# Side-chain substitutions at a nanobody interface with a DUF1706 protein

The site on this Paenibacillus DUF1706 domain-containing protein posed a problem of mixed chemistry. It combined an aromatic patch, a loop with exposed backbone groups and a cluster of histidines on helices, so a binder had to accommodate both nonpolar and polar surfaces. Every structure and binding outcome described here was computed, and none was measured.

Target sequence: MAIAGTWSIQDIISHIMGWDKSLTKTLIQIINDEQVSFQEQPDVQAFNDASVAFGRNMKPHELLNEAIAQRKQMIRKLKMVSELAFVRPFPNSPYTMENFLQQMFVLHDRHHKEQIMKALRAIR

Starting nanobody (VHH) sequence: QVQLQESGGGLVQAGGSLRLSCAASERDYDIPSMGWFRQAPGREREFLAQIILVIGRTYYAESVKDRTTISRDNAKNTVYLEMNNLNADDTGIYFCAAARHPEPLDPDDIDYWGQGTQVTVSS

Folding the sequences together gives this model.
């Protein structure tokens, strides 16, 4: 059942997992003091479509377990980022890694959580 | 609470260009998205453009993407809309919008609207 445009709840989970994988790669770059690029996905729609397609090949239970495991891995890498790297502004920007995570991941999760909760209430 | 102030509207000649500004009253790090909508008389608000403030990524409505640019100046808490080759169908009220999520903007998901600025295209 679609609850966000053409996406099901399972599609939303796959979408979040895809971005968690992408952030994990970025965190590894930061931990290694490498140059960070937040524009590694020049075609966001194609990236999202691939993430959704990946999850549609999985059973719901398998997808959920994989999404949880990926989020835990992301959190482990996040804990390895130094406090200085986390709060230092990006070059020529007032924004920090903390701001990026808030805007692109925390608020993103909250937005999709609200979509899922609305859909679940409508079923009852 | 963030307040959005549009400027730069008014009368424009057909074939001309507009440049609108939207200044946010403060930097709110929990607002990843700013963008522009417009509303012609008797019509619903139409999405035009969106920018993701932390990374500068942009999205455009297909109908205007070939002549429209959204940009930002993070130091001034300001986003801009530039649209070229205007025609009478571009007449309407242009609204700045801000949302507390980084997904594509929908009128039902906007957290803050500006008051709107009238743009009138004369032939």
């Amino acid at each position: 059942m679609a609850i966000a445009g053409t996406w099901s709840i399972q599609d939303i989970i796959s979408h979040i997992m895809g971005w968690d994988k992408s952030l994990t790669k970025t965190l590894i770059q930061i931990i290694n003091d490498e140059q960070v690029s937040f524009q590694e996905q020049p075609d966001v729609q194609a990236f999202n479509d691939a993430s959704v397609a990946f999850g549609r090949n999985m059973k719901p239970h398998e997808l959920l377990n994989e999404a949880i495991a990926q989020r835990k891995q992301m959190i482990r890498k996040l804990k390895m980022v130094s406090e200085l790297a986390f709060v230092r502004p990006f070059p020529n920007s007032p924004y920090t890694m903390e701001n990026f995570l808030q805007q692109m991941f925390v608020l993103h999760d909250r937005h999709h959580k609200e979509q899922i909760m609305k859909a679940l209430r409508a079923i009852r | 609470q963030v307040q959005l102030q549009e400027s730069g509207g008014g009368l424009v000649q057909a074939g001309g260009s507009l440049r609108l500004s939207c200044a946010a009253s403060e930097r709110d790090y929990d607002i990843p998205s700013m963008g522009w909508f417009r509303q012609a008389p008797g019509r619903e608000r139409e999405f035009l453009a969106q920018i993701i403030l932390v990374i500068g990524r942009t999205y455009y409505a297909e109908s205007v993407k070939d002549r429209t640019t959204i940009s930002r100046d993070n130091a001034k808490n300001t986003v801009y809309l530039e649209m070229n080759n205007l025609n009478a169908d571009d007449t309407g009220i242009y609204f700045c919008a801000a949302a507390r999520h980084p997904e594509p903007l929908d009128p039902d998901d906007i957290d803050y609207w500006g008051q709107g600025t009238q743009v009138t295209v004369s032939s």

Each step modified the incumbent, the best design up to that point. Residues were numbered sequentially along each chain, without an antibody scheme.

## The histidine cluster and the exposed loop

Our model suggested that P32A, T58Y and D109W (step 1) enhanced recognition of the target. In the binder's CDR3, Asp109 had only grazed target His111, whereas Trp109 lay against His111, Glu114, Gln115 and Lys118, plausibly because its broad ring could cover the helix surface. Ala32 in CDR1 kept the proline's contact with target Gln103 but lost Leu107, and Tyr58 in CDR2 came just within reach of target Pro42, Asp43 and Val44. All three were carried forward, their separate contributions unknown.

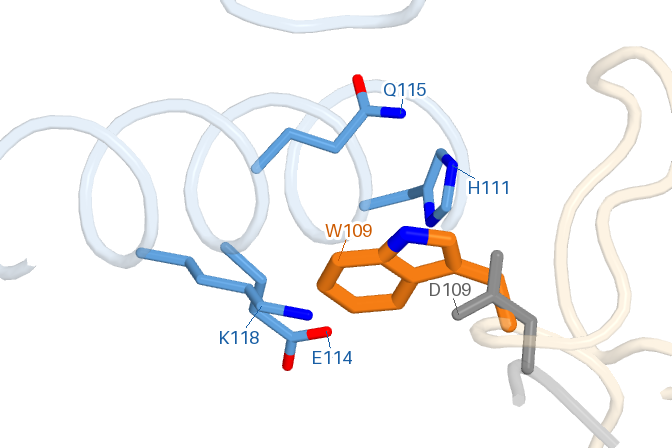
D109W is shown with the old side chain in gray, the new one in orange, and target His111, Glu114, Gln115 and Lys118 in blue. Only one of the repeated predictions is pictured each time, with dashes for its possible hydrogen bonds; some don't hold up in repeat predictions, and the text doesn't count them.

In summary, R57N with E103D (step 2) was a predicted improvement. In CDR2, Arg57 had hydrogen-bonded to the backbone of target Gln39; Asn57 bonded to that of Gln41 and rested against Pro42. In CDR3, Asp103 preserved the glutamate's hydrogen bonds to target His15, His108 and His112. Shorter side chains may have made such bonds at less cost in flexibility. The pair entered the incumbent together.

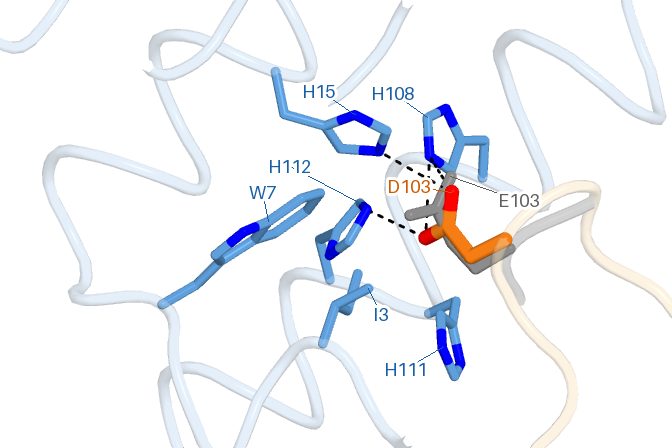
E103D is shown among target His15, His108, His111 and His112.

Carrying N57I, D103Y and W109K (step 3), the modelled complex appeared far less stable than the incumbent. The binder could not be placed reliably, so its new contacts were unknown. The substitutions removed side chains that had bonded to the target's loop and histidines, along with the ring that had covered target His111 and Glu114.

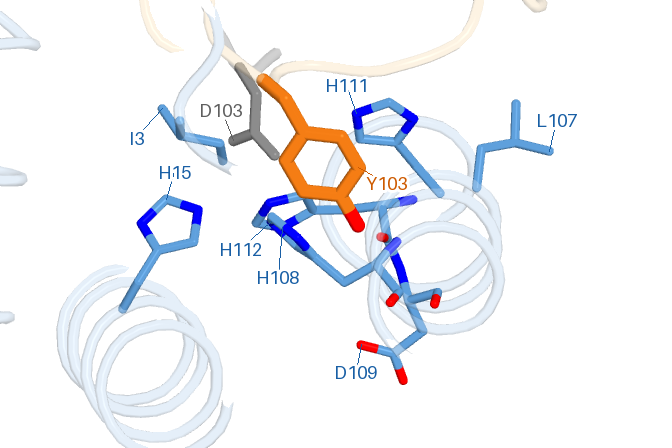
D103Y is overlaid on the earlier design's pose, near target His15, His108, His111 and His112.

Against the target, N57D, D103E and D106Y (step 4) made for a much worse predicted binder. Binder Asp57 still touched target Pro42 but lost the bond to the Gln41 backbone, perhaps because a carboxylate lacks the amide's hydrogen-bond donor. In CDR3, Glu103 maintained the histidine bonds, and Tyr106 was as peripheral as the aspartate it replaced.

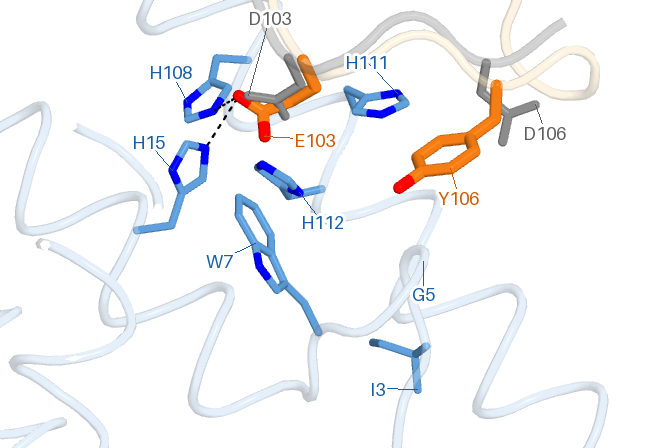
D103E and D106Y are shown with target Gly5, His15, His108, His111 and His112.

Predicted affinity after I55Y, P102Y and D106L (step 5) was greatly reduced. Tyr55 in CDR2 retained the isoleucine's contacts with target Trp19, Phe38 and Phe100 but lost its backbone hydrogen bond to Gln39. In CDR3, Tyr102 added contact with target Trp19 and hydrogen bonds to His108 and the Met104 backbone, while Leu106 made no lasting contact. Two new rings beside target Trp19 may have crowded the site despite the added bonds.

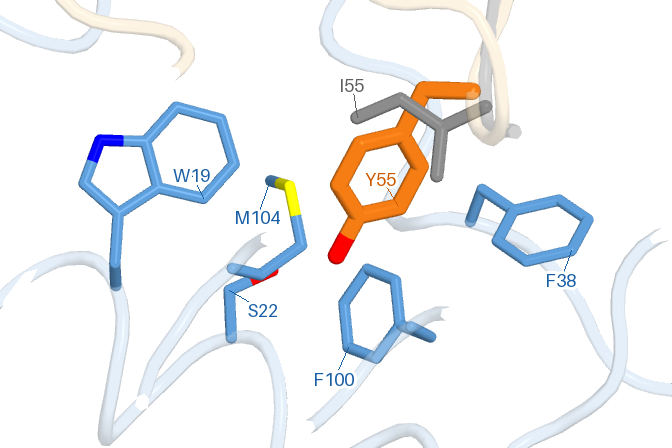
I55Y is shown with target Trp19, Phe38, Phe100 and Met104.

The model suggested that Y58K alone (step 6) hindered recognition of the target. In the incumbent, Tyr58 lay against target Pro42 and Asp43, and its backbone paired with those of Pro42 and Val44. Lysine kept only the Val44 bond, and neighbouring binder Asn57 lost its bond to target Gln41. The ring may therefore have helped seat this stretch of CDR2 along the loop.

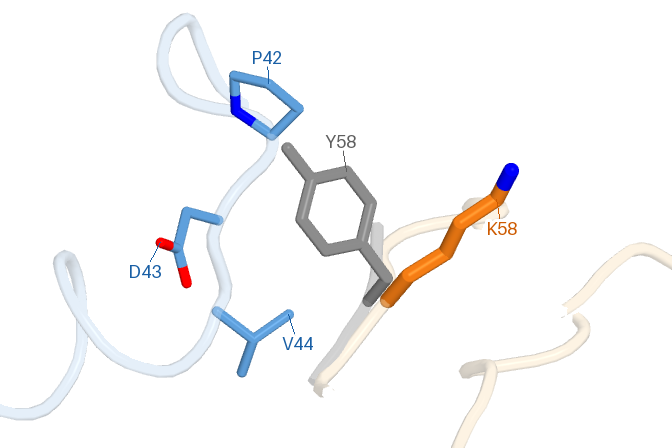
Y58K is shown beside target Pro42, Asp43 and Val44.

Taken together, V54T, D103L and D106F (step 7) were a large predicted setback. No dependable structure of the complex emerged. On chemical grounds, leucine could not reproduce the bonds from binder Asp103 to the target histidines, and threonine added a hydroxyl where binder Val54 had met target Phe90, Tyr95 and Phe100. Binder Asp106 had made only a glancing contact.

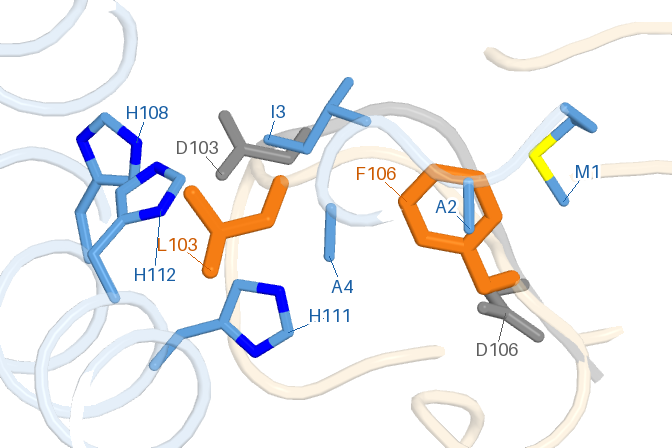
D103L and D106F are overlaid on the earlier design's pose, near target Ala2, Ile3, His108, His111 and His112.

## The aromatic patch and its margins

With Y29F and H101N (step 8), the computed complex appeared less stable than the incumbent, which was still the step 2 design. Phe29 in CDR1 kept the tyrosine's contacts with target Tyr95 and Asn99 and its backbone bond to Gln103. Asn101 in CDR3 touched target His111, as the histidine had. The contacts did not explain the decline.

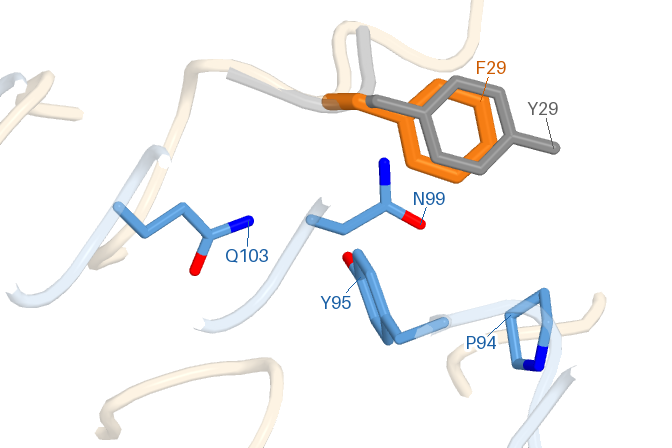
Y29F is shown with target Pro94, Tyr95, Asn99 and Gln103.

R27M and I52N (step 9) made for a worse predicted binder. Met27 in CDR1 rested on target Pro94, as the arginine had. In CDR2, Asn52 gave up the isoleucine's contact with target Trp19 and only brushed Met104, while binder Asn57 lost its bond to target Gln41. A polar amide was probably a poor match for the nonpolar surroundings of position 52, although it was not tested alone.

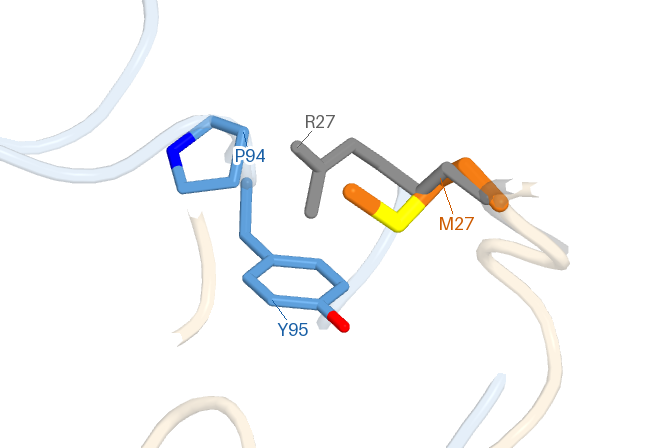
R27M is shown beside target Pro94 and Tyr95.

Computed affinity after I52W and I55P (step 10) was reduced. Binder Trp52 reached target Val44 and Met104 in addition to Trp19. Binder Pro55 stayed against target Phe38 and Phe100 but lost Trp19 and the backbone bond to Gln39, consistent with proline having no amide hydrogen. Either those losses or the bulk of the tryptophan could have been responsible.

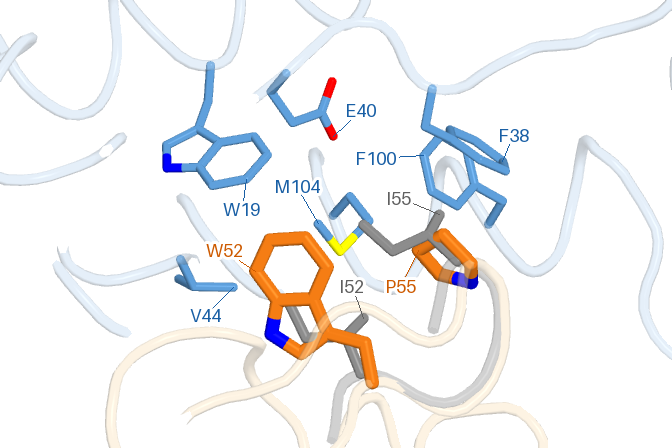
I55P and I52W are shown with target Trp19, Phe38, Val44, Phe100 and Met104.

## The surfaces facing CDR3 and CDR2

Our model suggested that R100V with D103T (step 11) impaired recognition of the target. Binder position 100 scarcely reached target Leu107 with either side chain. Binder Thr103 hydrogen-bonded to target His111 in place of the aspartate's bonds to His15, His108 and His112. A neutral hydroxyl seemed unable to bridge the cluster as a carboxylate had.

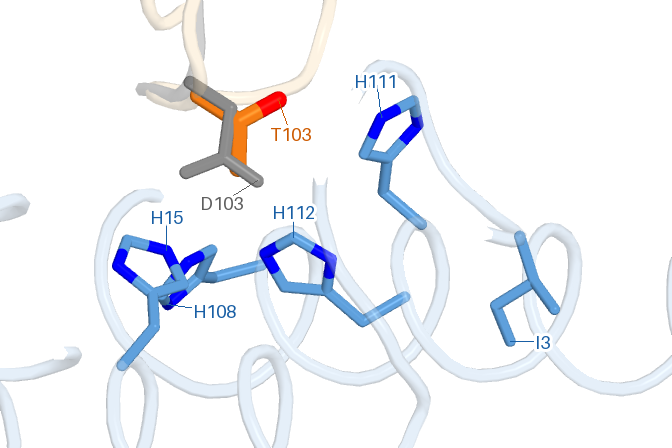
D103T is shown among target His15, His108, His111 and His112.

Overall, Y58M with L105T (step 12) was a predicted setback. Binder Met58 made only faint contact with target Pro42, having lost both the tyrosine's close fit and its backbone pairing with the loop. Position 105 in CDR3 was marginal to the interface before and after, which made the missing ring the likelier cause.

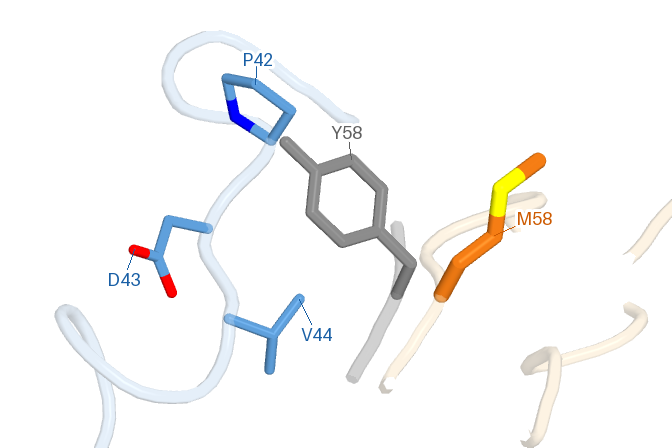
Y58M is shown beside target Pro42, Asp43 and Val44.

Carrying I52L (step 13), the modelled complex appeared more stable than the incumbent. Binder Leu52 preserved the contact with target Trp19 and added one with Val44. Leucine has the same size as isoleucine but branches farther from the backbone, a shape that apparently let it span the aromatic patch and the loop. This variant became the incumbent.

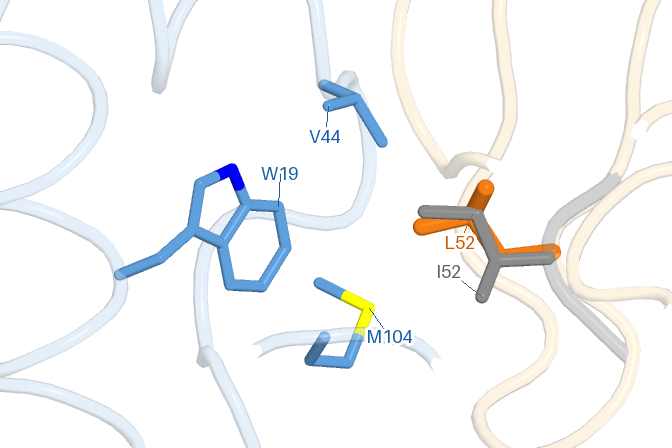
I52L is shown with target Trp19, Val44 and Met104.

Against the target, D30N and N57L (step 14) made for a poorer binder in the prediction. In CDR1, Asn30 exchanged contact with target Leu107 for a hydrogen bond to Gln102. The incumbent's Asn57 had bonded to the backbones of target Gln39 and Gln41, whereas leucine merely leaned on Gln39, Pro42 and Val44. Binder Leu52 also lost target Trp19. The added nonpolar contact probably did not repay the lost bonds.

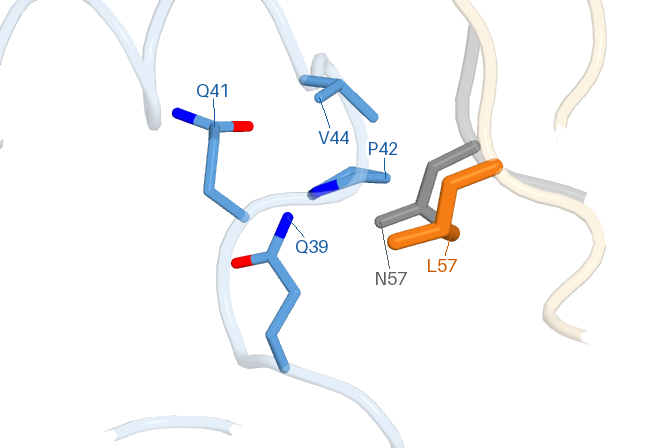
N57L is shown with target Gln39, Gln41, Pro42 and Val44.

Expected affinity after Y58T (step 15) was reduced. The restored binder threonine kept the backbone pairing with target Pro42 and Val44 but lacked the tyrosine's packing against Pro42 and Asp43. Binder Asn57 and Tyr59 also lost hydrogen bonds to target Gln39 and Asn48, respectively. This reversion isolated a contribution from Tyr58 and suggested that its ring supported its neighbours.

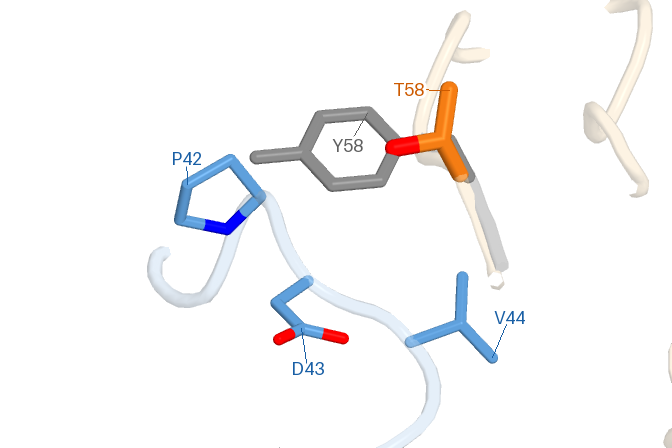
Y58T is shown beside target Pro42, Asp43 and Val44.

The model suggested that N57I alone (step 16) severely hindered recognition of the target. Binder Ile57 touched target Val44 but could not replace the amide's bonds to the Gln39 and Gln41 backbones. Binder Leu52 also parted from target Trp19 and Val44, shifting to Met104. Asn57 thus seemed to help position the rest of CDR2.

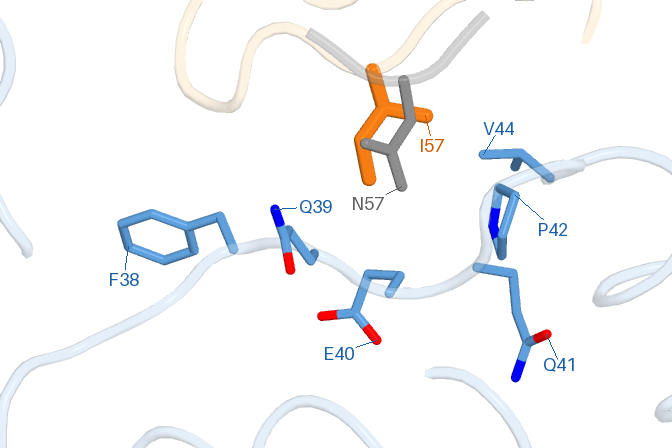
N57I is shown with target Gln39, Gln41, Pro42 and Val44.

## The whole interface

The best design came from step 13 and carried P32A, I52L, R57N, T58Y, E103D and D109W. It was predicted to bind far better than the starting nanobody, and its interface was modelled with confidence.

Final sequence: QVQLQESGGGLVQAGGSLRLSCAASERDYDIASMGWFRQAPGREREFLAQILLVIGNYYYAESVKDRTTISRDNAKNTVYLEMNNLNADDTGIYFCAAARHPDPLDPDWIDYWGQGTQVTVSS

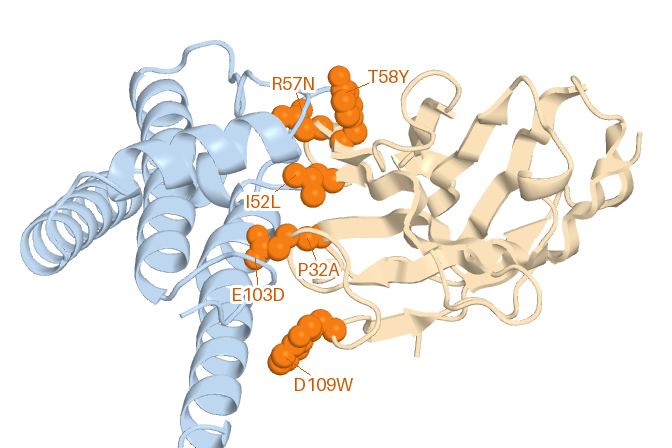
The final complex is shown with the target in pale blue, the binder in pale orange, and side chains that differ from the start as orange spheres.

The predictions favored a binder that met each part of the site with matching chemistry. Along the target's loop, they favored a short amide at binder position 57 to bond with the backbone and a tyrosine at 58 to lie against it. At 52 they favored leucine, reaching target Trp19 and Val44. Single substitutions supported all three preferences.

Evidence from combined substitutions was less direct. It favored aliphatic side chains at binder positions 54 and 55 against the aromatic patch, a carboxylate at 103 (preferably aspartate) among the histidines, and tryptophan at 109 on the adjoining helix. The predictions disfavored nonpolar replacements at 57 or 103, loss of the ring at 58 and, more tentatively, polar residues at 52 or 54 and bulky rings at 55 or 102.